Mutating a minibinder against the hydrolase TatD

The target, TatD from Candidatus Levybacteria (possibly a single domain of it): MTNKNLQRKLFAKQIKIAHRLDLPLMIHNRQAGEDILKVLNENKPLLKNLPGLFHCFSGDVEFLKKVLNLGFYVGFDGNITYPGIAKGETTALFDLIKYAPIDKIISETDSPYLTPIPHRGERNEPSFVKFVVEFIAEVKNLTKKEVAEKTSKNATNLFRLS

The starting binder, 77 residues long: SDDFRRYRRLPAISVDFSASDPVIRDPRREELTFPDRDGDPVTFLGLRYRTPDGDEVFGFLGDADDPDADAFSRFLS

Structure prediction before any mutation:
Amino acid sequence: MTNKNLQRKLFAKQIKIAHRLDLPLMIHNRQAGEDILKVLNENKPLLKNLPGLFHCFSGDVEFLKKVLNLGFYVGFDGNITYPGIAKGETTALFDLIKYAPIDKIISETDSPYLTPIPHRGERNEPSFVKFVVEFIAEVKNLTKKEVAEKTSKNATNLFRLS
Amino acid sequence: SDDFRRYRRLPAISVDFSASDPVIRDPRREELTFPDRDGDPVTFLGLRYRTPDGDEVFGFLGDADDPDADAFSRFLS
């Protein structure tokens, strides 16, 4: 059994657990989008209408389209402020933010990691999410207030916060 | 006590999926109990570990008595 076969089997169990507990999935994709989609599609009846979030989204636009079609939110963290394309990726995070609808975006901090510019290299902290919001606002040509309100509403919808 | 359950809830089921072999640091097996959709307690086996990026993760492996969950914990350790 290959590493990918074990991860697919485990992911299927995690989907079933999320269904049993009525909880969203928080998925971190590390260059495994094809395998992730395979398992999600095989278990589609167990997915809620708002099934989860791709934490610190990575991939190309085609993968982004597919996860959005499944109802997932996509999360962006401080690394979106970094220049260039991440190692092993083909698509700039800027282009992913441009494509993703604002009502499907969640702003994150992966504290203490992935610190946004201008604080890159420092220990990340929750208050630095404002720099993530500011960057998204610039890319989407929206105000910071609009982005903060919509991304906060998105998180409330997904996690059923009050 | 159920103070934890009254004031806190698990926000999500964390999933990591990587194209390369995972690098697992400081793995610890844990059994955690959560209410299901009906409020009945269900106990799961999980693995708490650190990723190469330094994140601490609790990965659900299955029901506490699931032999696959035990095998996954040994594979990941």

The site comprised a target helix running through Gln7, Phe11, Lys13 and Arg20, and the neighbouring strand from Leu25 to Arg30. The binder's first strand paired with that target strand, while its other strands and last helix covered the target helix. All structures and binding outcomes here are computational predictions, not experimental measurements.

Each variant was built on and compared with the reference, the best design up to that point. Mutated residues belong to the binder, and their contact partners to the target.

1. D16N, D66Q and D68I removed three binder carboxylates. Asp16 had formed a salt bridge with target Arg30, Asp66 with Lys13, and Asp68 with Lys9 and Lys13. The variant was expected to reduce affinity greatly and was discarded. It could not be placed reliably on the target, plausibly because these basic residues had lost their charge partners.

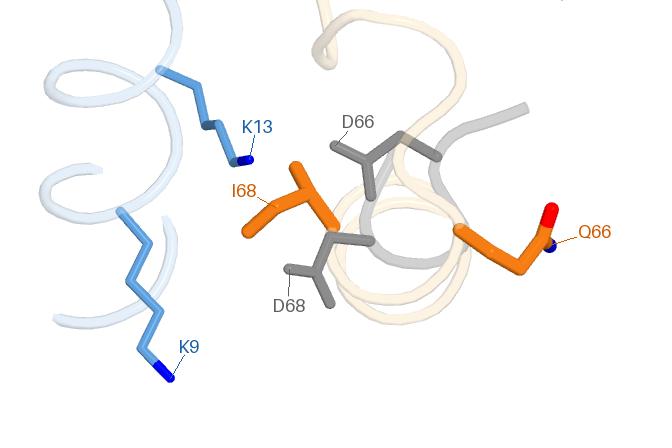
D68I and D66Q near target Lys9 and Lys13, with old side chains gray, new ones orange and target residues blue. Dashes in these pictures mark polar contacts in a single prediction; the description keeps to bonds found in a majority of the models.

2. S14Q and F17M altered the binder's first strand. Ser14 had only grazed target Gln14 and Met26, whereas Phe17 lay against Gln7, Arg8, Phe11, Ala32, Asp35 and Ile36. The pair was expected to enhance affinity and became the reference. Met17 gave up Arg8 and Ala32 but kept the rest, including backbone hydrogen bonds to His28 and Arg30. The new glutamine made little contact, while binder Asp53 reached target Tyr113. Flexible methionine may have fitted the pocket more comfortably, though neither mutation was tested alone.

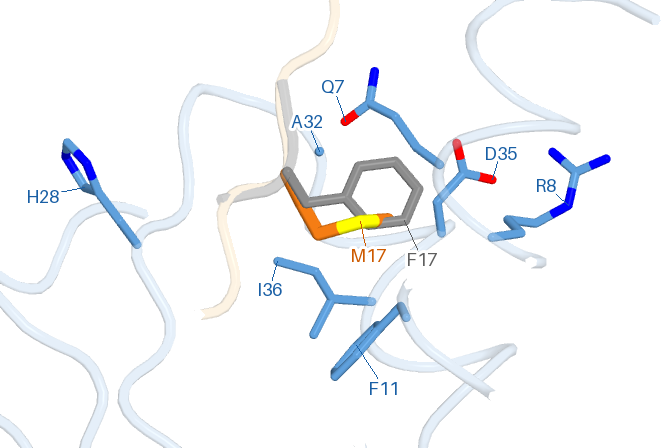
F17M among target Gln7, Phe11, Asp35 and Ile36.

3. I13N, F60H and L76F came next. Ile13 had nestled among target Gln14, Ala18, Leu23 and Leu25, Phe60 had covered Ile17, and Leu76 had touched Leu6. A large reduction in affinity was expected, and the reference stood. No dependable complex emerged. Polar side chains at 13 and 60 probably suited these greasy surfaces poorly.

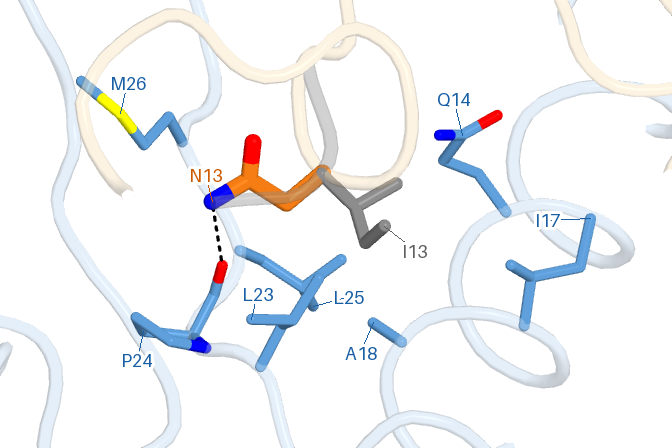
I13N beside target Ala18, Leu23 and Leu25.

4. D68H and F72S changed the binder's last helix, where Asp68 had paired with target Lys13 and Phe72 had spread across Met1, Leu6, Lys9, Leu10 and Lys13. This variant was expected to reduce affinity sharply and was set aside. Its binding position was uncertain. Serine is probably too small and polar to cover leucines as a ring does, and the missing charge may have added to the cost.

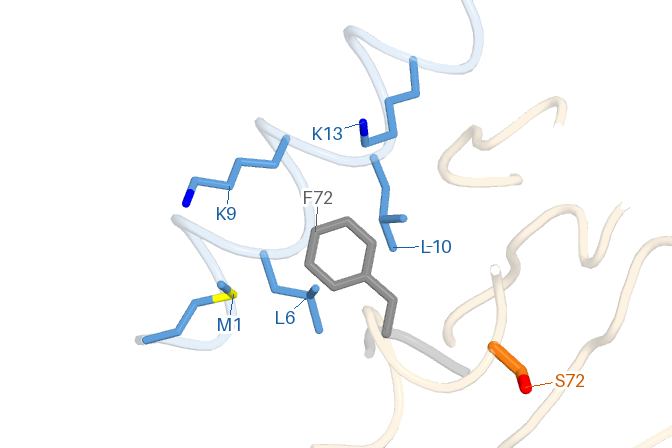
F72S overlaid on the reference pose, facing target Leu6, Lys9, Leu10 and Lys13.

5. M17N and R37N introduced asparagines. Met17 had occupied the pocket by target Phe11, and Arg37, in a loop, had bonded to the His19 backbone and formed a salt bridge with Asp22. Affinity was expected to fall steeply, so neither was kept. Asn17 preserved strand pairing but lost Phe11 and Asp35, and Asn37 hardly reached the target. Both side chains were probably too short, and an amide is a poor partner for a largely nonpolar pocket.

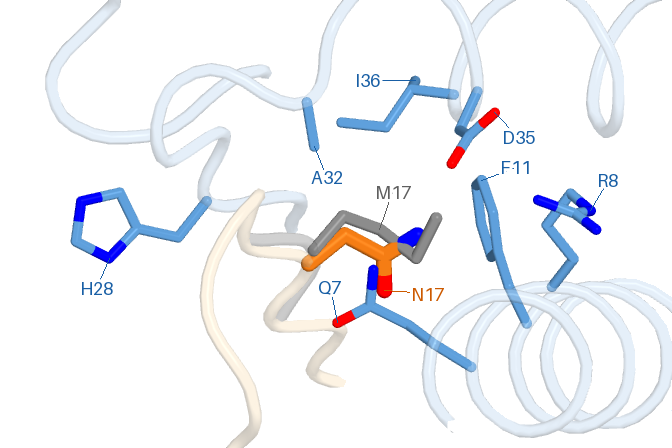
M17N with target Gln7, Phe11, Asp35 and Ile36.

6. Q14S restored the original serine at a position with only glancing contacts, and D63P replaced the salt-bridge partner of target Arg20. Together they were expected to reduce affinity greatly and were rejected. Ser14 remained peripheral, and Pro63 scarcely met Arg20. Proline seemed the likelier cause, since it both removes the charge and disrupts a strand, but the reversion may have contributed.

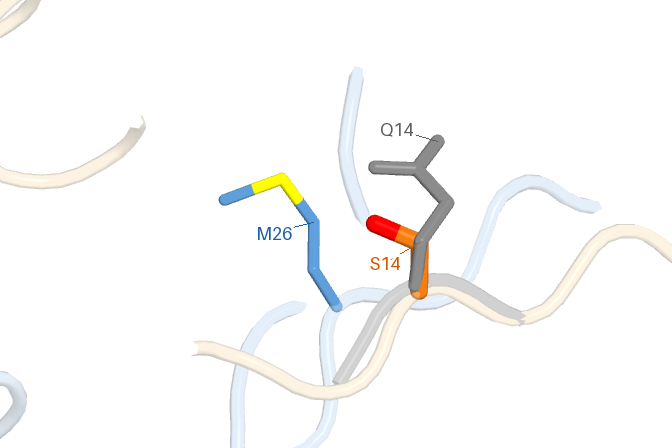
Q14S next to target Met26.

7. S18D was combined with D68W. Ser18 had contacted target Gln7 and Arg30, and Asp68 had paired with Lys13. The expected result was a large loss of affinity, leaving the reference unchanged. Asp18 did gain a salt bridge to Arg30. Trp68, however, exchanged its salt bridge for broad contact with the target helix, while binder Phe72 and Phe75 lost contacts there. The bulky indole may have crowded these neighbours.

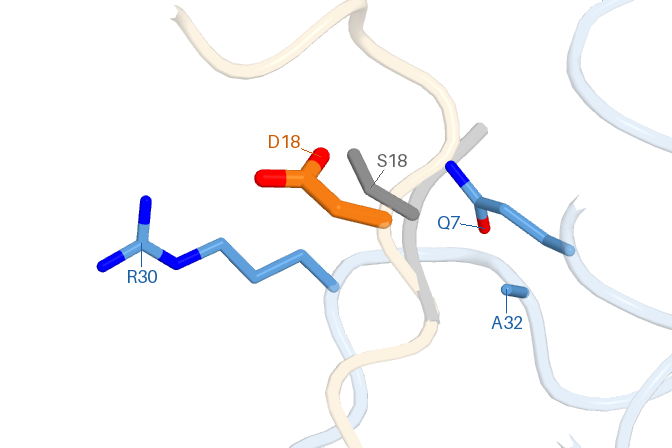
S18D with target Gln7, Arg30 and Ala32.

8. R37S shortened the side chain that had reached target His19 and Asp22, and L76E replaced a leucine resting on Leu6. The variant was expected to reduce affinity severely and was dropped. The model found no convincing arrangement for the complex. Serine presumably could not span the gap, and glutamate offered charge to a nonpolar partner.

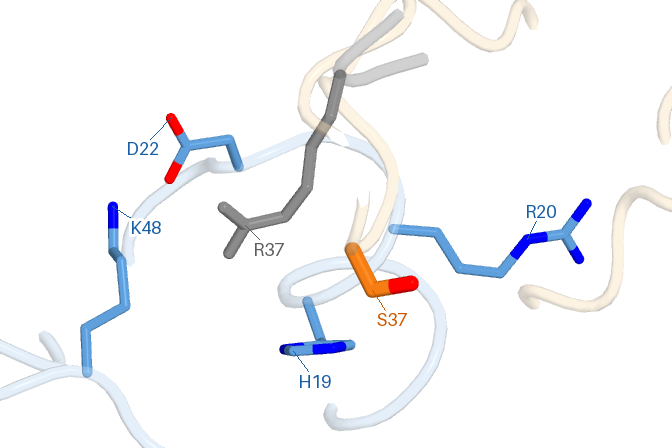
R37S laid onto the reference pose, near target His19, Arg20 and Asp22.

9. F44I and D55E were chemically conservative. Phe44 had covered target Ile17 and Leu21, and Asp55 had sat near the like-charged Asp110. A steep reduction in expected affinity ruled the pair out. Ile44 retained only Ile17, although binder Val42 picked up Leu21, and Glu55 remained near Asp110. Poorer coverage and continued repulsion were plausible causes, but these modest changes did not fully explain so large an effect.

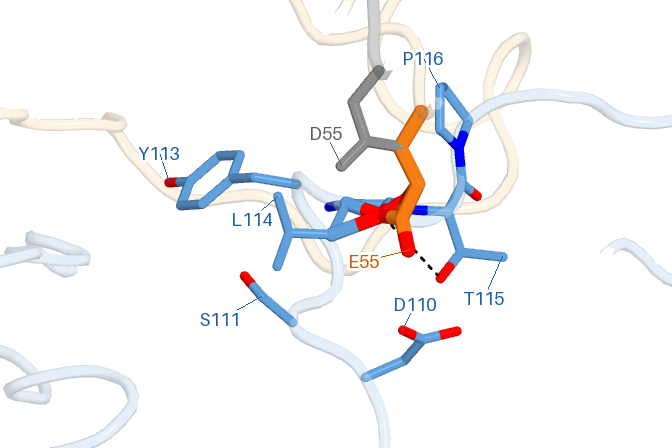
D55E near target Asp110 and Tyr113.

10. L10F, P11M and V15D were made together. Binder Leu10 and Pro11 had made little contact, whereas Val15 lay against target Phe11, Gln14 and Ile27. The three were expected to reduce affinity greatly and were not retained. Phe10 found no stable partner, and Met11 reached Phe159. Asp15 kept its backbone pairing but lost Gln14 and Ile27. Burying a carboxylate in this nonpolar spot was the likeliest penalty.

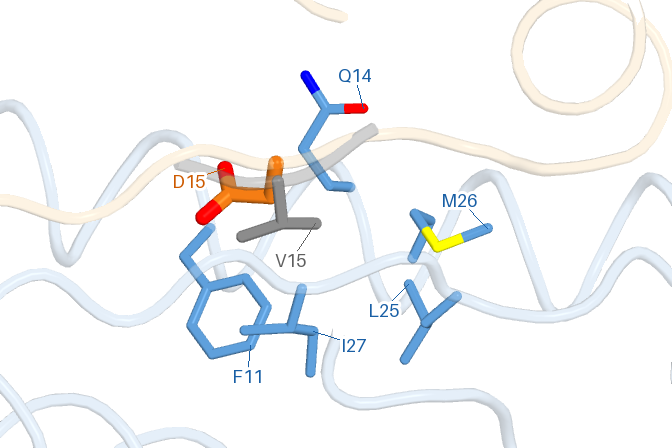
V15D among target Phe11, Gln14 and Ile27.

11. F34L replaced a ring lying on target Leu21, and R37K replaced the arginine that engaged His19 and Asp22. This variant was expected to enhance affinity, and it took over as the reference. Leu34 only brushed Leu21. Lys37 kept the hydrogen bond to the His19 backbone and lay along Arg20 and Asp22, without the salt bridge. The contacts did not readily explain the gain, but they suggested that reach mattered more at 37 than that ion pair.

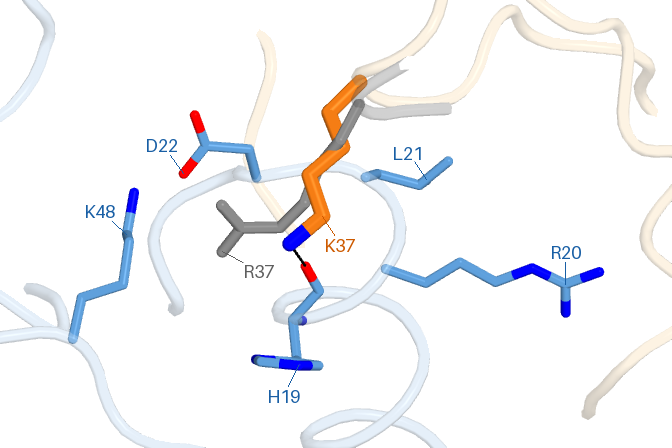
R37K beside target His19, Arg20 and Asp22.

12. S20E and P22L changed the loop after the binder's first strand, where both old residues had only skimmed target Asn3 and Gln7. Enhanced affinity was expected, and both mutations were carried forward. Glu20 made a backbone-mediated hydrogen bond with Gln7, Leu22 settled against the same residue, and binder Asp21 met Asn3. Removing proline may have let the loop close onto the target helix.

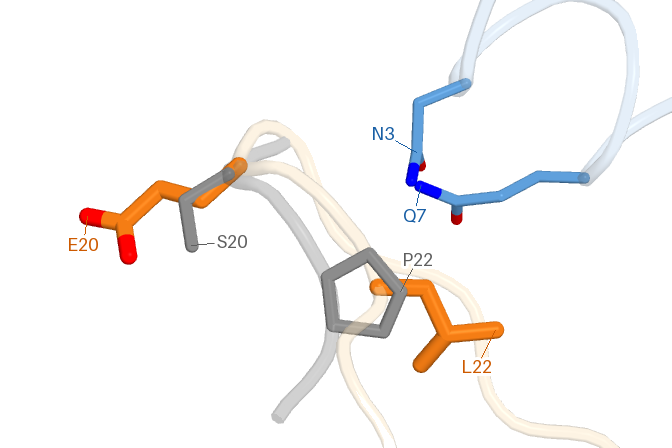
P22L and S20E near target Asn3 and Gln7.

13. F4M, P11D and D36M affected the rim of the interface. In the current reference, Phe4 had touched target Val129 and Pro11 had touched Leu23, while Asp36 lay at the fringe of Arg20 and Leu21. The combination was expected to reduce affinity drastically and was abandoned. No trustworthy pose was obtained. A charge beside Leu23 or a disturbed binder fold could have been responsible.

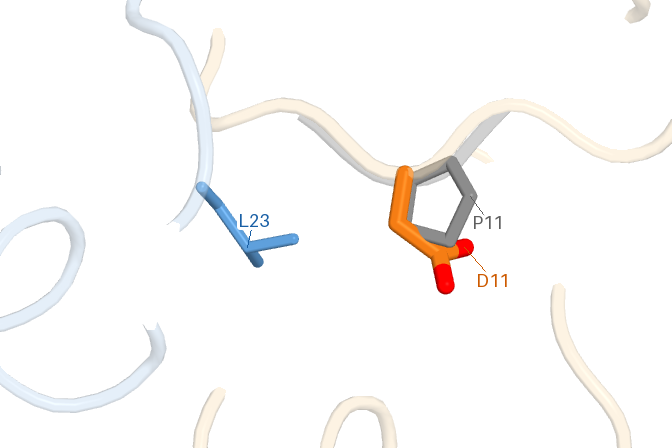
P11D next to target Leu23.

14. D16W enlarged a residue that by now only grazed target Gln7 and His28, and F72L removed the ring spanning Leu6, Leu10 and their neighbours. The variant was expected to reduce affinity, so the reference was kept. Trp16 lay against His28 and Arg30, but Leu72 made only faint contact with the helix. Together with variant 4, this suggested that position 72 needed a large, flat side chain.

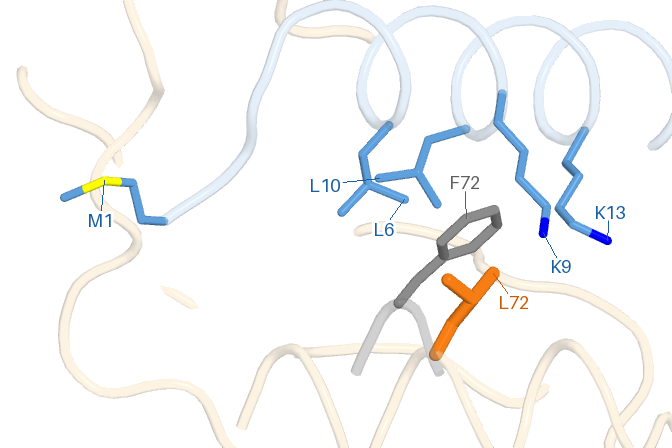
F72L facing target Leu6, Leu10 and Lys13.

15. D68E lengthened the partner of target Lys13, and F75P replaced a ring touching Asn3 and Leu6. Expected affinity was reduced, and the pair went no further. Glu68 formed salt bridges with both Lys9 and Lys13, whereas Pro75 had no lasting contact. Proline lacks the backbone NH that a helix uses and may have frayed the binder's end.

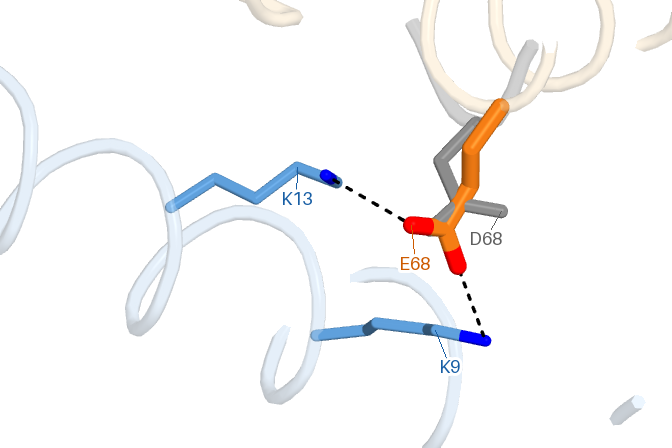
D68E with target Lys9 and Lys13.

16. D36K and D53E changed two lightly engaged aspartates, the first near target Arg20 and Leu21 and the second near Tyr113. They were expected to reduce affinity greatly and were discarded. The complex could not be modelled with any certainty. Lys36 might have repelled Arg20, but the sparse earlier contacts left the result largely unexplained.

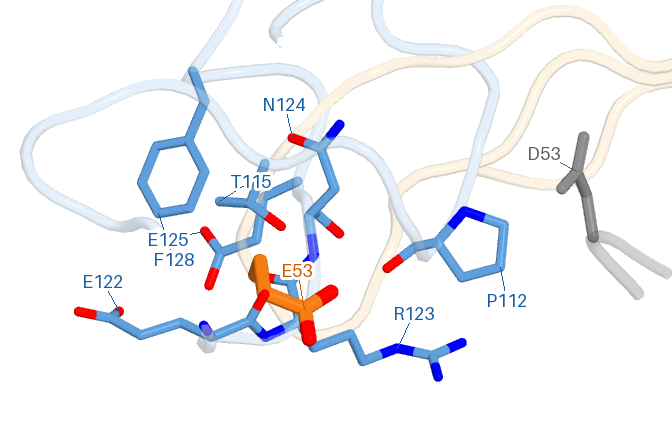
D53E superimposed on the reference pose, near target Pro112, Thr115 and Arg123.

17. D16W returned alongside S18E and F75A. Asp16 had grazed target Gln7 and His28, Ser18 had hydrogen-bonded to Gln7, and Phe75 had touched Asn3 and Leu6. This set was expected to enhance affinity and was adopted. Trp16 lay on His28, Glu18 kept the Gln7 bond and added contact with Arg30, and binder Gln14 gained a hydrogen bond to His28. Ala75 made almost no contact. The gain probably arose along the strand, though no mutation was isolated. In hindsight, F72L looked the likelier liability in variant 14, and proline itself in variant 15.

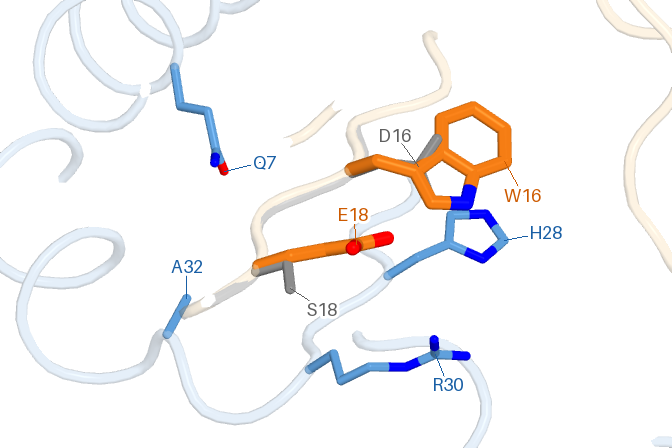
S18E and D16W with target Gln7, His28 and Arg30.

Variant 17 was the best design overall, carrying S14Q, D16W, F17M, S18E, S20E, P22L, F34L, R37K and F75A. Its interface was modelled with confidence, and it was expected to have much greater affinity than the starting binder.

The final sequence: SDDFRRYRRLPAIQVWMEAEDLVIRDPRREELTLPDKDGDPVTFLGLRYRTPDGDEVFGFLGDADDPDADAFSRALS

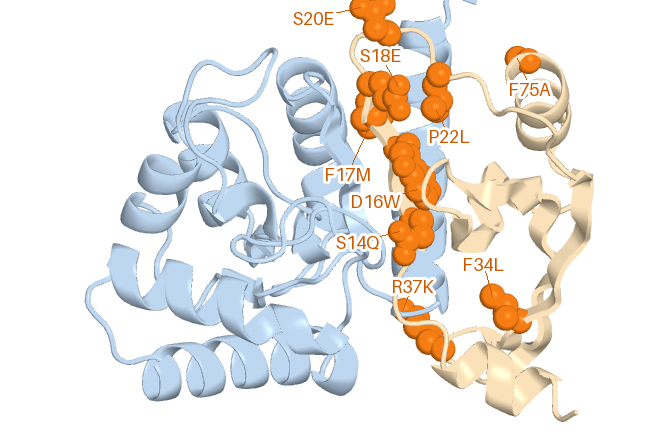
The final complex, with the target pale blue, the binder pale orange and side chains that differ from the start shown as orange spheres.

The predictions favored a binder strand paired with the target backbone from Pro24 to Arg30, anchored by nonpolar Ile13, Val15 and Met17. Binder Trp16 and Glu18 suited target His28 and Arg30, and the following loop did well with Glu20 and Leu22 against Gln7. Along the target helix, the predictions favored aromatic rings at binder positions 44, 60 and 72, leucine at 76, and acids at 63, 66 and 68 facing Arg20, Lys13 and Lys9. A long basic residue suited binder position 37, while the rings at 34 and 75 appeared dispensable.

The predictions argued against polar or charged anchors, a smaller residue at 72, a short one at 37, loss of the acids facing the helix, and proline within a strand or helix. Because every variant combined mutations, each of these preferences remained an inference.